Design review of a minibinder against a staphylococcal PemK/MazF family toxin

The target is a type II toxin-antitoxin system PemK/MazF family toxin from Staphylococcus.

Target sequence: MKHKGVKSMIKQFDIISVNHDDYFIVVSNNLVNQNSDTIWVMPITSNEQKYVTDILLVTKKNIIKGIIDTTQISHLIIEQCNYKVLDHAQPRIYKAIVDAIEAHIEIL

Starting binder sequence: SLEEEIFERVAKRLKVTPEERELIYRRFKRYMKVLISLGEFGPGSDEEYIVELLVRQLKPSQKYIRRKLAQ

The predicted pose of the binder on its target:
Amino acid sequence: MKHKGVKSMIKQFDIISVNHDDYFIVVSNNLVNQNSDTIWVMPITSNEQKYVTDILLVTKKNIIKGIIDTTQISHLIIEQCNYKVLDHAQPRIYKAIVDAIEAHIEIL
Amino acid sequence: SLEEEIFERVAKRLKVTPEERELIYRRFKRYMKVLISLGEFGPGSDEEYIVELLVRQLKPSQKYIRRKLAQ
């Protein structure tokens, strides 16, 4: 029986690849990651930083480069994707990622 | 303060009107918070670049606010 009650090893602010090409940062917290079939992610792109909310990625292993596009939050169903954990974002950008989300959801 | 000085420069470039000013300021504060969290704002910062980023970021906010105020 596959993945009923899935326990995910993915952690908040992990950098993952999906299908060997697309990179994402995990933004859902570890409570969600451990207890849900889904995680929330933002894509990492090679685009130029254009907006304040385009956050330059800084990671522990320094092997994944790019800009976090904080406007493109999405979910992944862990058991339905071919993913690999490659790196982890450094703490100095965590609050900025959260602040960007807050700017995107502010009630106007 | 330096933050307030940056806001006045941004507001001048966007030609912020009195009607939209408070809402634009709320958006400015949100984006400034991101810059502060990254350690990119303070003494010695590239202020001209920060103003340019904030102007670019706030143009869509200003357009939306003006559309709503015209209704």
């Amino acid at each position: 029986m596959k993945h009923k009650g899935v326990k995910s090893m993915i952690k908040q602010f992990d950098i993952i690849s999906v299908n060997h090409d697309d990179y994402f940062i995990v933004v859902s917290n570890n409570l969600v990651n451990q207890n849900s079939d889904t995680i929330w992610v933002m894509p990492i792109t090679s685009n130029e930083q254009k907006y304040v909310t385009d956050i330059l990625l800084v990671t522990k292993k320094n092997i994944i480069k790019g800009i976090i596009d904080t406007t493109q939050i999405s979910h992944l169903i862990i058991e339905q994707c071919n993913y690999k954990v490659l790196d982890h974002a450094q703490p100095r950008i965590y609050k900025a990622i959260v602040d960007a989300i807050e700017a995107h959801i502010e009630i106007l | 303060s330096l933050e307030e000085e940056i806001f006045e420069r941004v507001a001048k470039r966007l030609k912020v009107t009195p009607e939209e000013r408070e809402l634009i300021y709320r958006r400015f504060k949100r984006y400034m918070k991101v810059l502060i969290s990254l350690g990119e704002f303070g003494p010695g910062s590239d202020e001209e670049y920060i103003v340019e980023l904030l102007v670019r970021q706030l143009k869509p906010s200003q357009k939306y606010i003006r559309r709503k105020l015209a209704q």

Every structure described here, and every gain, loss or lack of change in affinity, is a computed estimate rather than a measurement.

The first trial changed the binder's arginine 27 to glutamine, leucine 35 to phenylalanine and leucine 53 to tryptophan. Predicted affinity was far lower, and the starting design remained the running best. The variant had no reliable bound arrangement. Arg27, on the binder's second helix, had formed a salt bridge with target Glu106, which neutral glutamine cannot do. Leu35 and Leu53, on the second and third helices, had rested against target Val52, where larger rings may not fit.

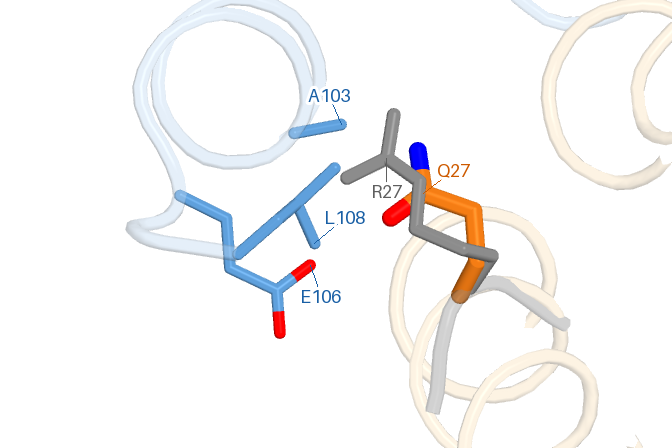
Arginine 27 to glutamine near target Ala103, Glu106 and Leu108, with the old side chain gray, the new one orange and target residues blue. Throughout, dashed lines are the polar contacts of just the one model drawn; the discussion ignores those that don't recur across predictions.

Trial 2 changed arginine 26 to tyrosine, arginine 30 to methionine and valine 34 to glutamine, all on the second helix. Predicted affinity fell sharply, and the binder could not be placed with confidence. Both arginines had paired with target Glu106. Val34 had packed against target Val52, Asp99 and Ala100, a largely nonpolar spot that may suit a longer, polar side chain poorly.

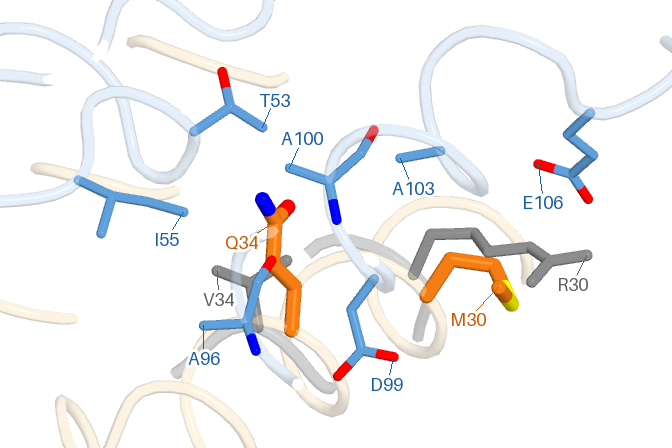
Valine 34 to glutamine and arginine 30 to methionine, with target Asp99, Ala100, Ala103 and Glu106.

Trial 3, arginine 30 to leucine, leucine 38 to glutamine and tyrosine 49 to asparagine, gave much lower predicted affinity. Leu30 still lay against the target helix but could not make the arginine's salt bridges to Glu102 and Glu106. Where Leu38 had covered target Ile93 and Ala96, Gln38 touched Ile55 and hydrogen bonded to the Val52 backbone. Asn49, on the binder's third helix, lost the tyrosine's faint contact with target Gln49. Trading nonpolar packing for a partly buried amide may have been costly.

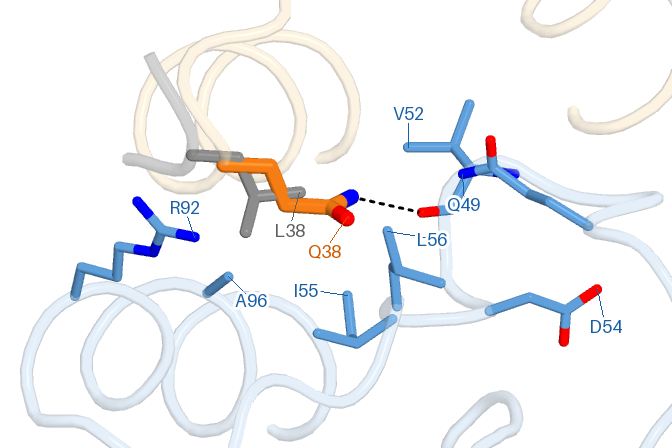
Leucine 38 to glutamine, with target Val52, Ile55 and Ala96.

Trial 4 changed arginine 27 to lysine, arginine 30 to histidine and leucine 54 to aspartate. Predicted affinity was again far lower, with no dependable model of the complex. Lysine keeps the charge of Arg27 but may not reach both Glu106 and the Ala103 backbone on the target. Leu54 had only grazed target Val52, although aspartate would bring a charge beside that nonpolar residue.

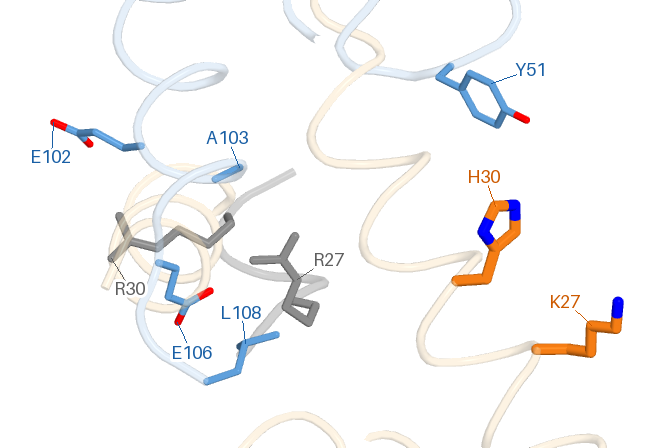
Arginine 30 to histidine and arginine 27 to lysine, with target Glu102, Ala103 and Glu106.

Trial 5 changed arginine 30 to tyrosine, leucine 38 to alanine and glutamine 57 to threonine. Predicted affinity was higher, and this variant became the running best, carrying all three changes forward. Tyr30 lay across target Glu102, Ala103 and Glu106 without the former salt bridges, which were evidently dispensable. Ala38 only brushed target Ala96. On the third helix, Thr57 kept the packing and backbone hydrogen bond with target Val52 but let go of Tyr51 and Thr53. The binder's Glu40, Tyr49 and Leu53 all engaged target Gln49, while its Lys33 lost a salt bridge to Asp99 and moved away from the like-charged Lys95. Smaller side chains at 38 and 57 may have let the binder settle against the target loop spanning Gln49 to Thr53, though no change was tested alone.

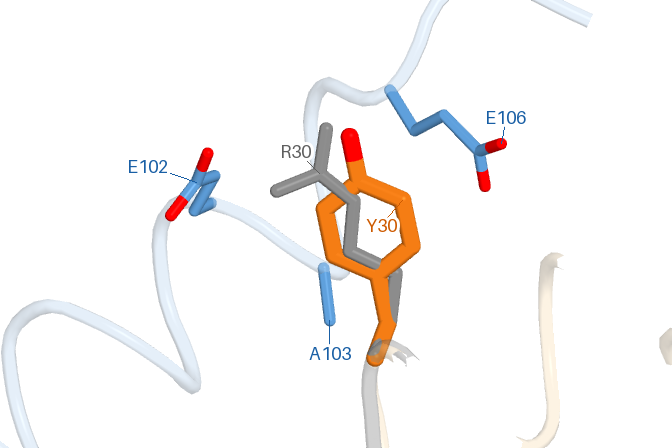
Arginine 30 to tyrosine, with target Glu102, Ala103 and Glu106.

Trial 6 changed tyrosine 30 to alanine, tyrosine 49 to arginine and threonine 57 to glutamine. Predicted affinity came out lower than for the running best. Ala30 touched only target Ala103, and binder Tyr64 left Leu108. Arg49 preserved the hydrogen bond to target Gln49, and Gln57 recovered its contacts with Tyr51 and Thr53. The wider reach of glutamine therefore did not guarantee a better design.

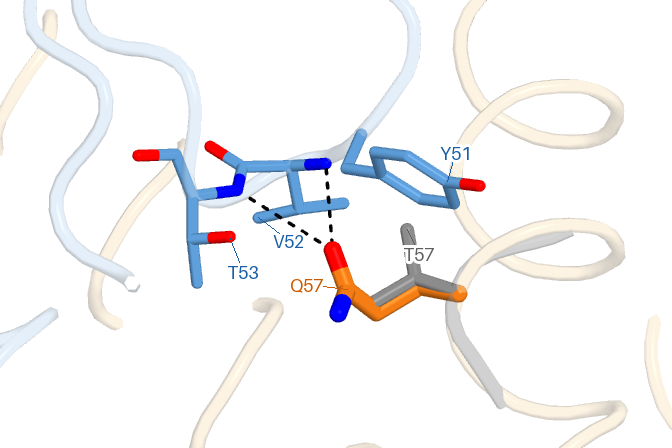
Threonine 57 to glutamine, with target Tyr51, Val52 and Thr53.

With glutamate 40 to glutamine, arginine 56 to proline and threonine 57 to glutamine, trial 7 had far lower predicted affinity. Gln40, in the loop between the binder's second and third helices, still hydrogen bonded to target Gln49, and Gln57 still held Val52. Arg56 had packed along target Lys50 and Tyr51 and bonded to the Lys50 backbone, but Pro56 made no lasting contact. Binder Leu53 lost those same residues. Proline, which tends to distort a helix, was the likeliest cause.

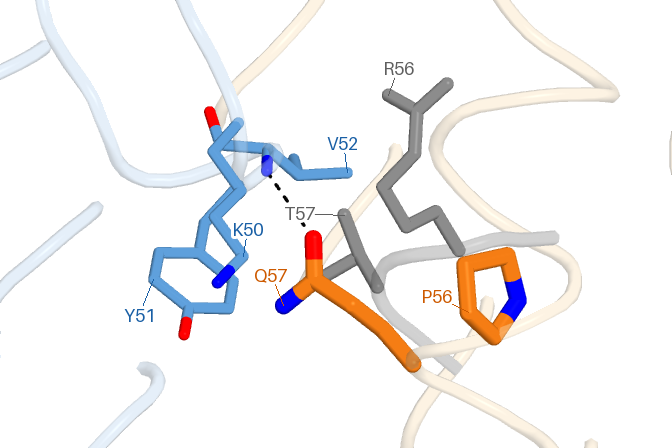
Threonine 57 to glutamine and arginine 56 to proline, with target Lys50, Tyr51 and Val52.

Trial 8 changed lysine 33 to glutamate, tyrosine 49 to phenylalanine and leucine 53 to phenylalanine. Predicted affinity dropped steeply, and the binding geometry was uncertain. Lys33, on the second helix, had paired with target Glu102 beside Asp99, so a negative charge there would probably be repelled. Phe49 lacked the hydroxyl for bonding to target Gln49, and Phe53 put a rigid ring where leucine had fitted the target loop.

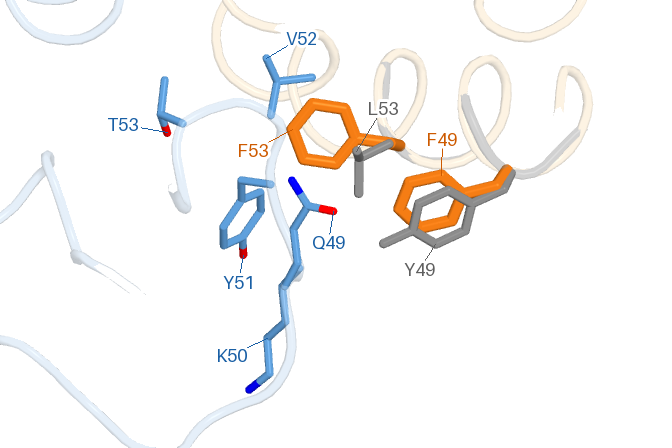
Leucine 53 and tyrosine 49 each to phenylalanine, with target Gln49, Lys50, Tyr51 and Val52.

In trial 9, valine 34 to lysine, glutamate 40 to aspartate and leucine 53 to glutamine left predicted affinity much lower. No trustworthy complex emerged. Val34 and Leu53 had both supplied nonpolar packing, and charged or polar replacements would have to shed water to sit in their places. The shorter Asp40 may also have fallen short of target Gln49.

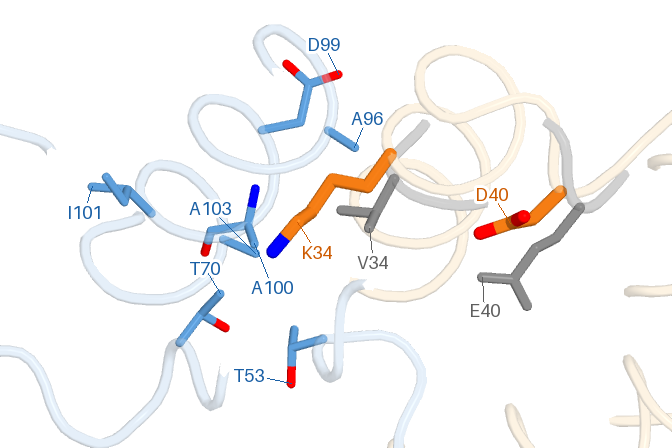
Valine 34 to lysine and glutamate 40 to aspartate, with target Ala96, Asp99, Ala100 and Ala103.

Trial 10 changed arginine 27 to glutamine, glutamate 40 to methionine and leucine 53 to histidine. Predicted affinity was far below the running best, and the binder's position was unresolved. The changes removed the charge facing target Glu106 and the group that bonded to Gln49, and set a polar ring beside Lys50 and Tyr51. Any of these could have contributed.

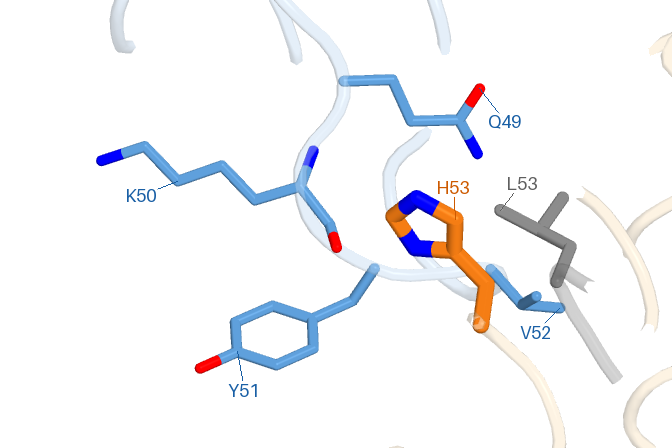
Leucine 53 to histidine, with target Gln49, Lys50, Tyr51 and Val52.

Trial 11 changed tyrosine 30 to alanine, tyrosine 49 to histidine and threonine 57 to glutamine, and predicted affinity was lower. Ala30 and Gln57 made the same contacts as in trial 6, but His49 scarcely reached target Gln49. The two variants differed only at binder position 49, and both fell short whether or not it formed a hydrogen bond. That suggested a cost in one or both of their shared changes.

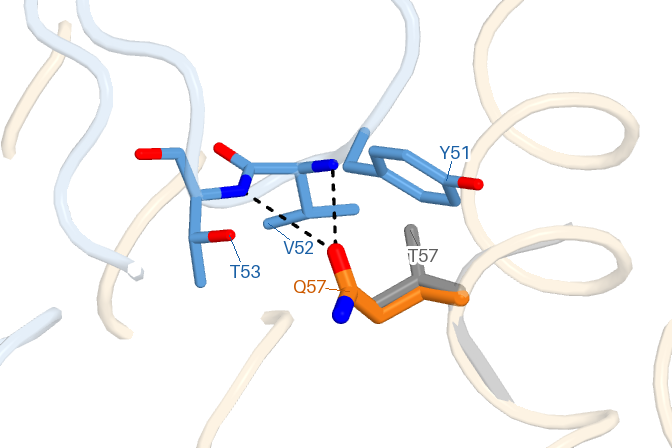
Threonine 57 to glutamine, with target Tyr51, Val52 and Thr53.

For trial 12, tyrosine 31 to serine, leucine 35 to isoleucine and leucine 53 to tyrosine, predicted affinity was far lower. The model offered no convincing placement. Tyr31, on the second helix, had spanned Val52 and Thr53 in the target loop and Ala103 in the target helix, a gap serine is probably too small to fill. The two leucine changes also reshaped the surface facing that loop.

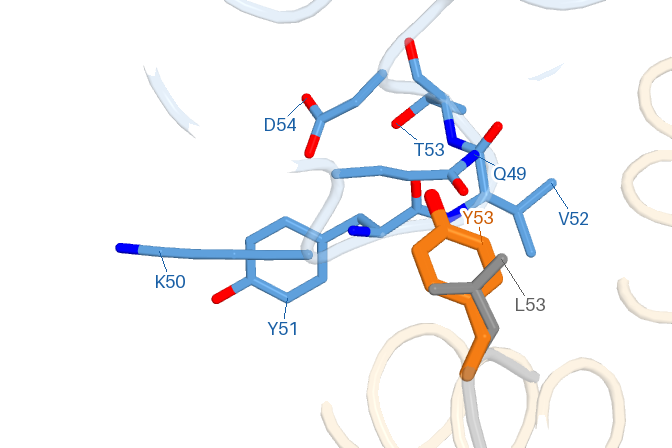
Leucine 53 to tyrosine, with the target loop from Gln49 to Thr53.

Trial 13 changed leucine 53 to arginine, arginine 56 to aspartate and tyrosine 64 to tryptophan, all on the third helix. A large fall in predicted affinity followed, without a well-defined complex. Arg53 would bring a positive charge near target Lys50, while Asp56 lacked the length and hydrogen bond donors that arginine had offered that residue. Trp64 enlarged a ring that had touched target Leu108.

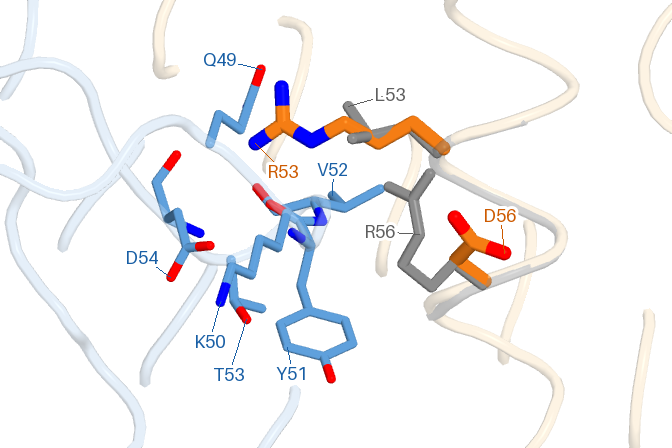
Leucine 53 to arginine and arginine 56 to aspartate, with target Gln49, Lys50 and Tyr51.

Trial 14 changed leucine 35 to tyrosine, leucine 53 to tyrosine and tyrosine 64 to phenylalanine. Predicted affinity was much lower, and the docking was again unreliable. Phe64 removed only a hydroxyl from the ring beside target Leu108. Crowding seemed the more plausible explanation, since both new tyrosines replaced leucines that had packed directly on the target loop.

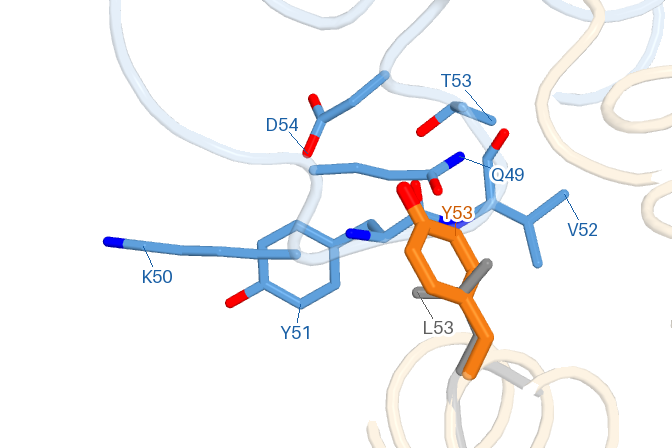
Leucine 53 to tyrosine, with target Gln49, Lys50, Tyr51 and Val52.

Trial 15 combined arginine 27 to lysine, tyrosine 31 to isoleucine and leucine 53 to isoleucine. Despite their broadly similar chemistry, predicted affinity was far lower and no bound arrangement was credible. Arg27 had reached target Ala103, Glu106 and Leu108, Tyr31 had bridged the target's loop and helix, and Leu53 had lined the loop. Shape may matter at these positions as much as charge or hydrophobicity.

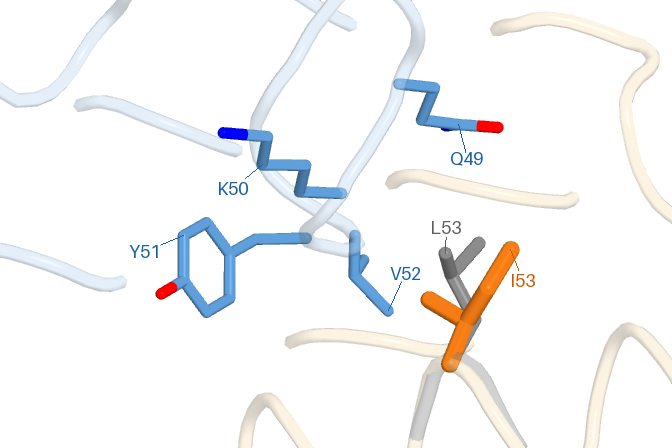
Leucine 53 to isoleucine, with target Gln49, Lys50, Tyr51 and Val52.

Trial 16 changed tyrosine 30 to histidine, glutamate 40 to tyrosine and tyrosine 64 to phenylalanine, which lowered predicted affinity. His30 kept target Ala103 and Glu106 but lost Glu102. Tyr40 bonded to the backbone of target Leu56 in place of Gln49, and Phe64 hardly met Leu108. Binder Lys33 regained its salt bridge to Asp99. The contacts did not single out a cause.

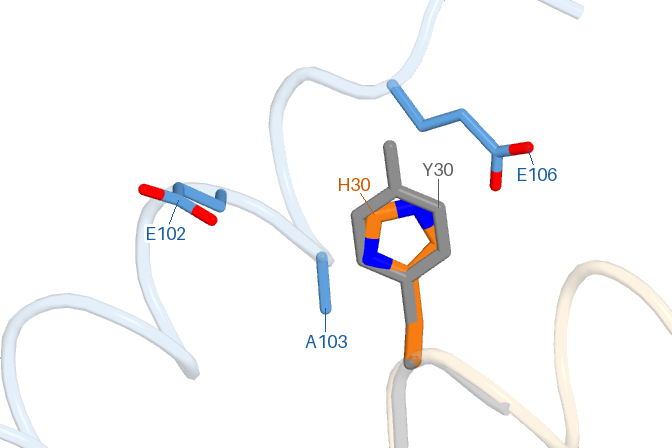
Tyrosine 30 to histidine, with target Glu102, Ala103 and Glu106.

Trial 17 changed arginine 27 to methionine, glutamate 40 to histidine and leucine 53 to isoleucine. Predicted affinity was far lower. Met27 still touched target Leu108 but lost the Glu106 salt bridge and the Ala103 backbone bond, and binder Arg26 also lost its pairing with Glu106. His40 only skimmed target Gln49, Ile53 shifted from Gln49 to Val52, and binder Tyr49 no longer bonded to Gln49. A new hydrogen bond from binder Tyr30 to Glu106 apparently could not offset the weakening at both ends of the interface.

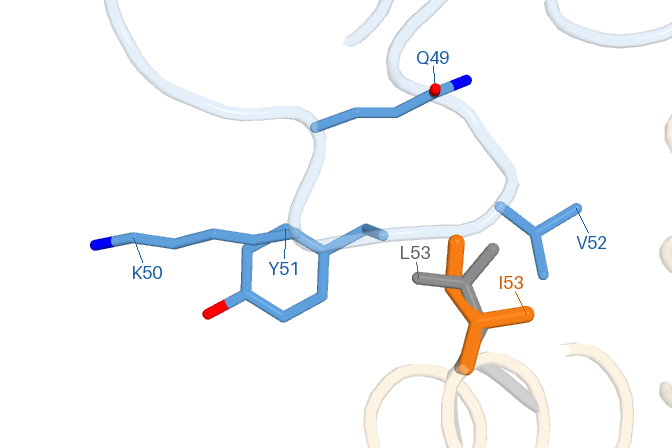
Leucine 53 to isoleucine, with target Gln49, Lys50, Tyr51 and Val52.

Trial 18, tyrosine 31 to asparagine, lysine 33 to glutamine and leucine 35 to glutamate, brought much lower predicted affinity. The binder found no dependable position. Tyr31 and Leu35 had both covered target Val52, which an amide and a carboxylate would probably do poorly, and Gln33 had no charge to pair with target Glu102.

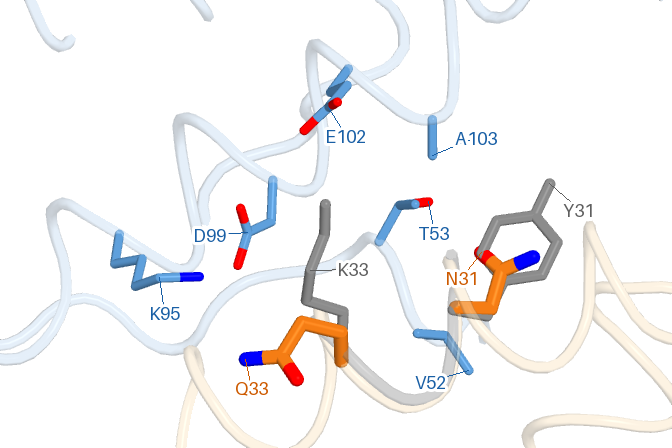
Tyrosine 31 to asparagine and lysine 33 to glutamine, with target Val52, Thr53, Asp99 and Glu102.

Trial 19 changed tyrosine 30 to alanine, glutamate 40 to glutamine and tyrosine 49 to arginine. Predicted affinity was higher, and the variant became the running best. Ala30 packed on target Ala103 alone, and Gln40 and Arg49 both maintained hydrogen bonds to target Gln49. Binder Lys33 regained its salt bridge to Asp99, although it again lay near Lys95, and Tyr64 left Leu108. Trial 6 had also contained Ala30 and Arg49, so the difference lay in keeping Thr57, adding Gln40, or both. The contacts alone did not explain the gain.

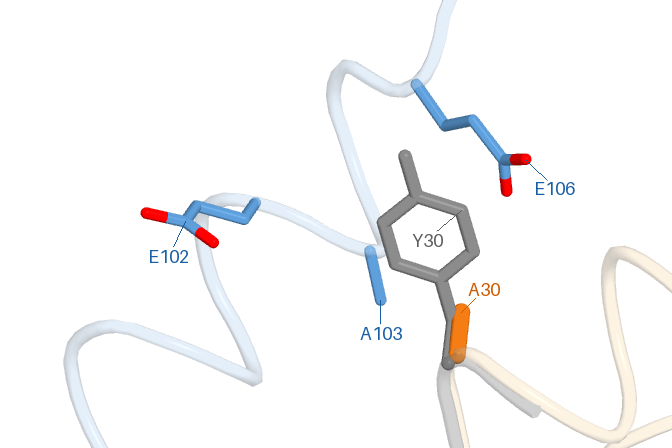
Tyrosine 30 to alanine, with target Glu102, Ala103 and Glu106.

The design from trial 19 was the best overall, with a confidently modelled interface and far higher predicted affinity than the start. It differed from the starting binder by Ala30, Ala38, Gln40, Arg49 and Thr57.

Final binder sequence: SLEEEIFERVAKRLKVTPEERELIYRRFKAYMKVLISAGQFGPGSDEERIVELLVRTLKPSQKYIRRKLAQ

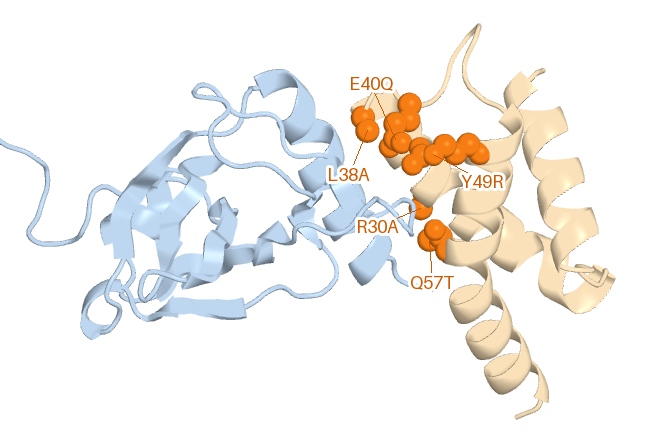
The final complex, with the target pale blue, the binder pale orange and side chains that differ from the start as orange spheres.

The predictions favor a binder that holds both the target's loop from Gln49 to Thr53 and its helix from Lys95 to Ala103. Around target Val52 they favor close nonpolar packing from the binder's Tyr31, Val34, Leu35 and Leu54, with a compact threonine at 57 bonding to the backbone. Along target Lys50 and Tyr51 they favor the binder's Leu53 and Arg56. Every variant that replaced Leu53 had far lower predicted affinity, even with isoleucine, although each carried other changes too.

On the polar side, the predictions favor arginine at binder position 27 for target Glu106 and the Ala103 backbone, and lysine at 33 for Asp99 and Glu102. Binder Ser37 bonded to target Lys95 and Asp99 but was never varied. Side chains able to hydrogen bond to target Gln49 suit binder positions 40 and 49, while alanine is enough at 30 and 38, and the contact from Tyr64 appears optional. The predictions argue against bulkier or polar replacements in the nonpolar patch, shrinking Tyr31, losing the positive charges at 27, 33 and 56, and placing proline in the third helix. Because changes were always made in groups, each of these preferences remains an inference.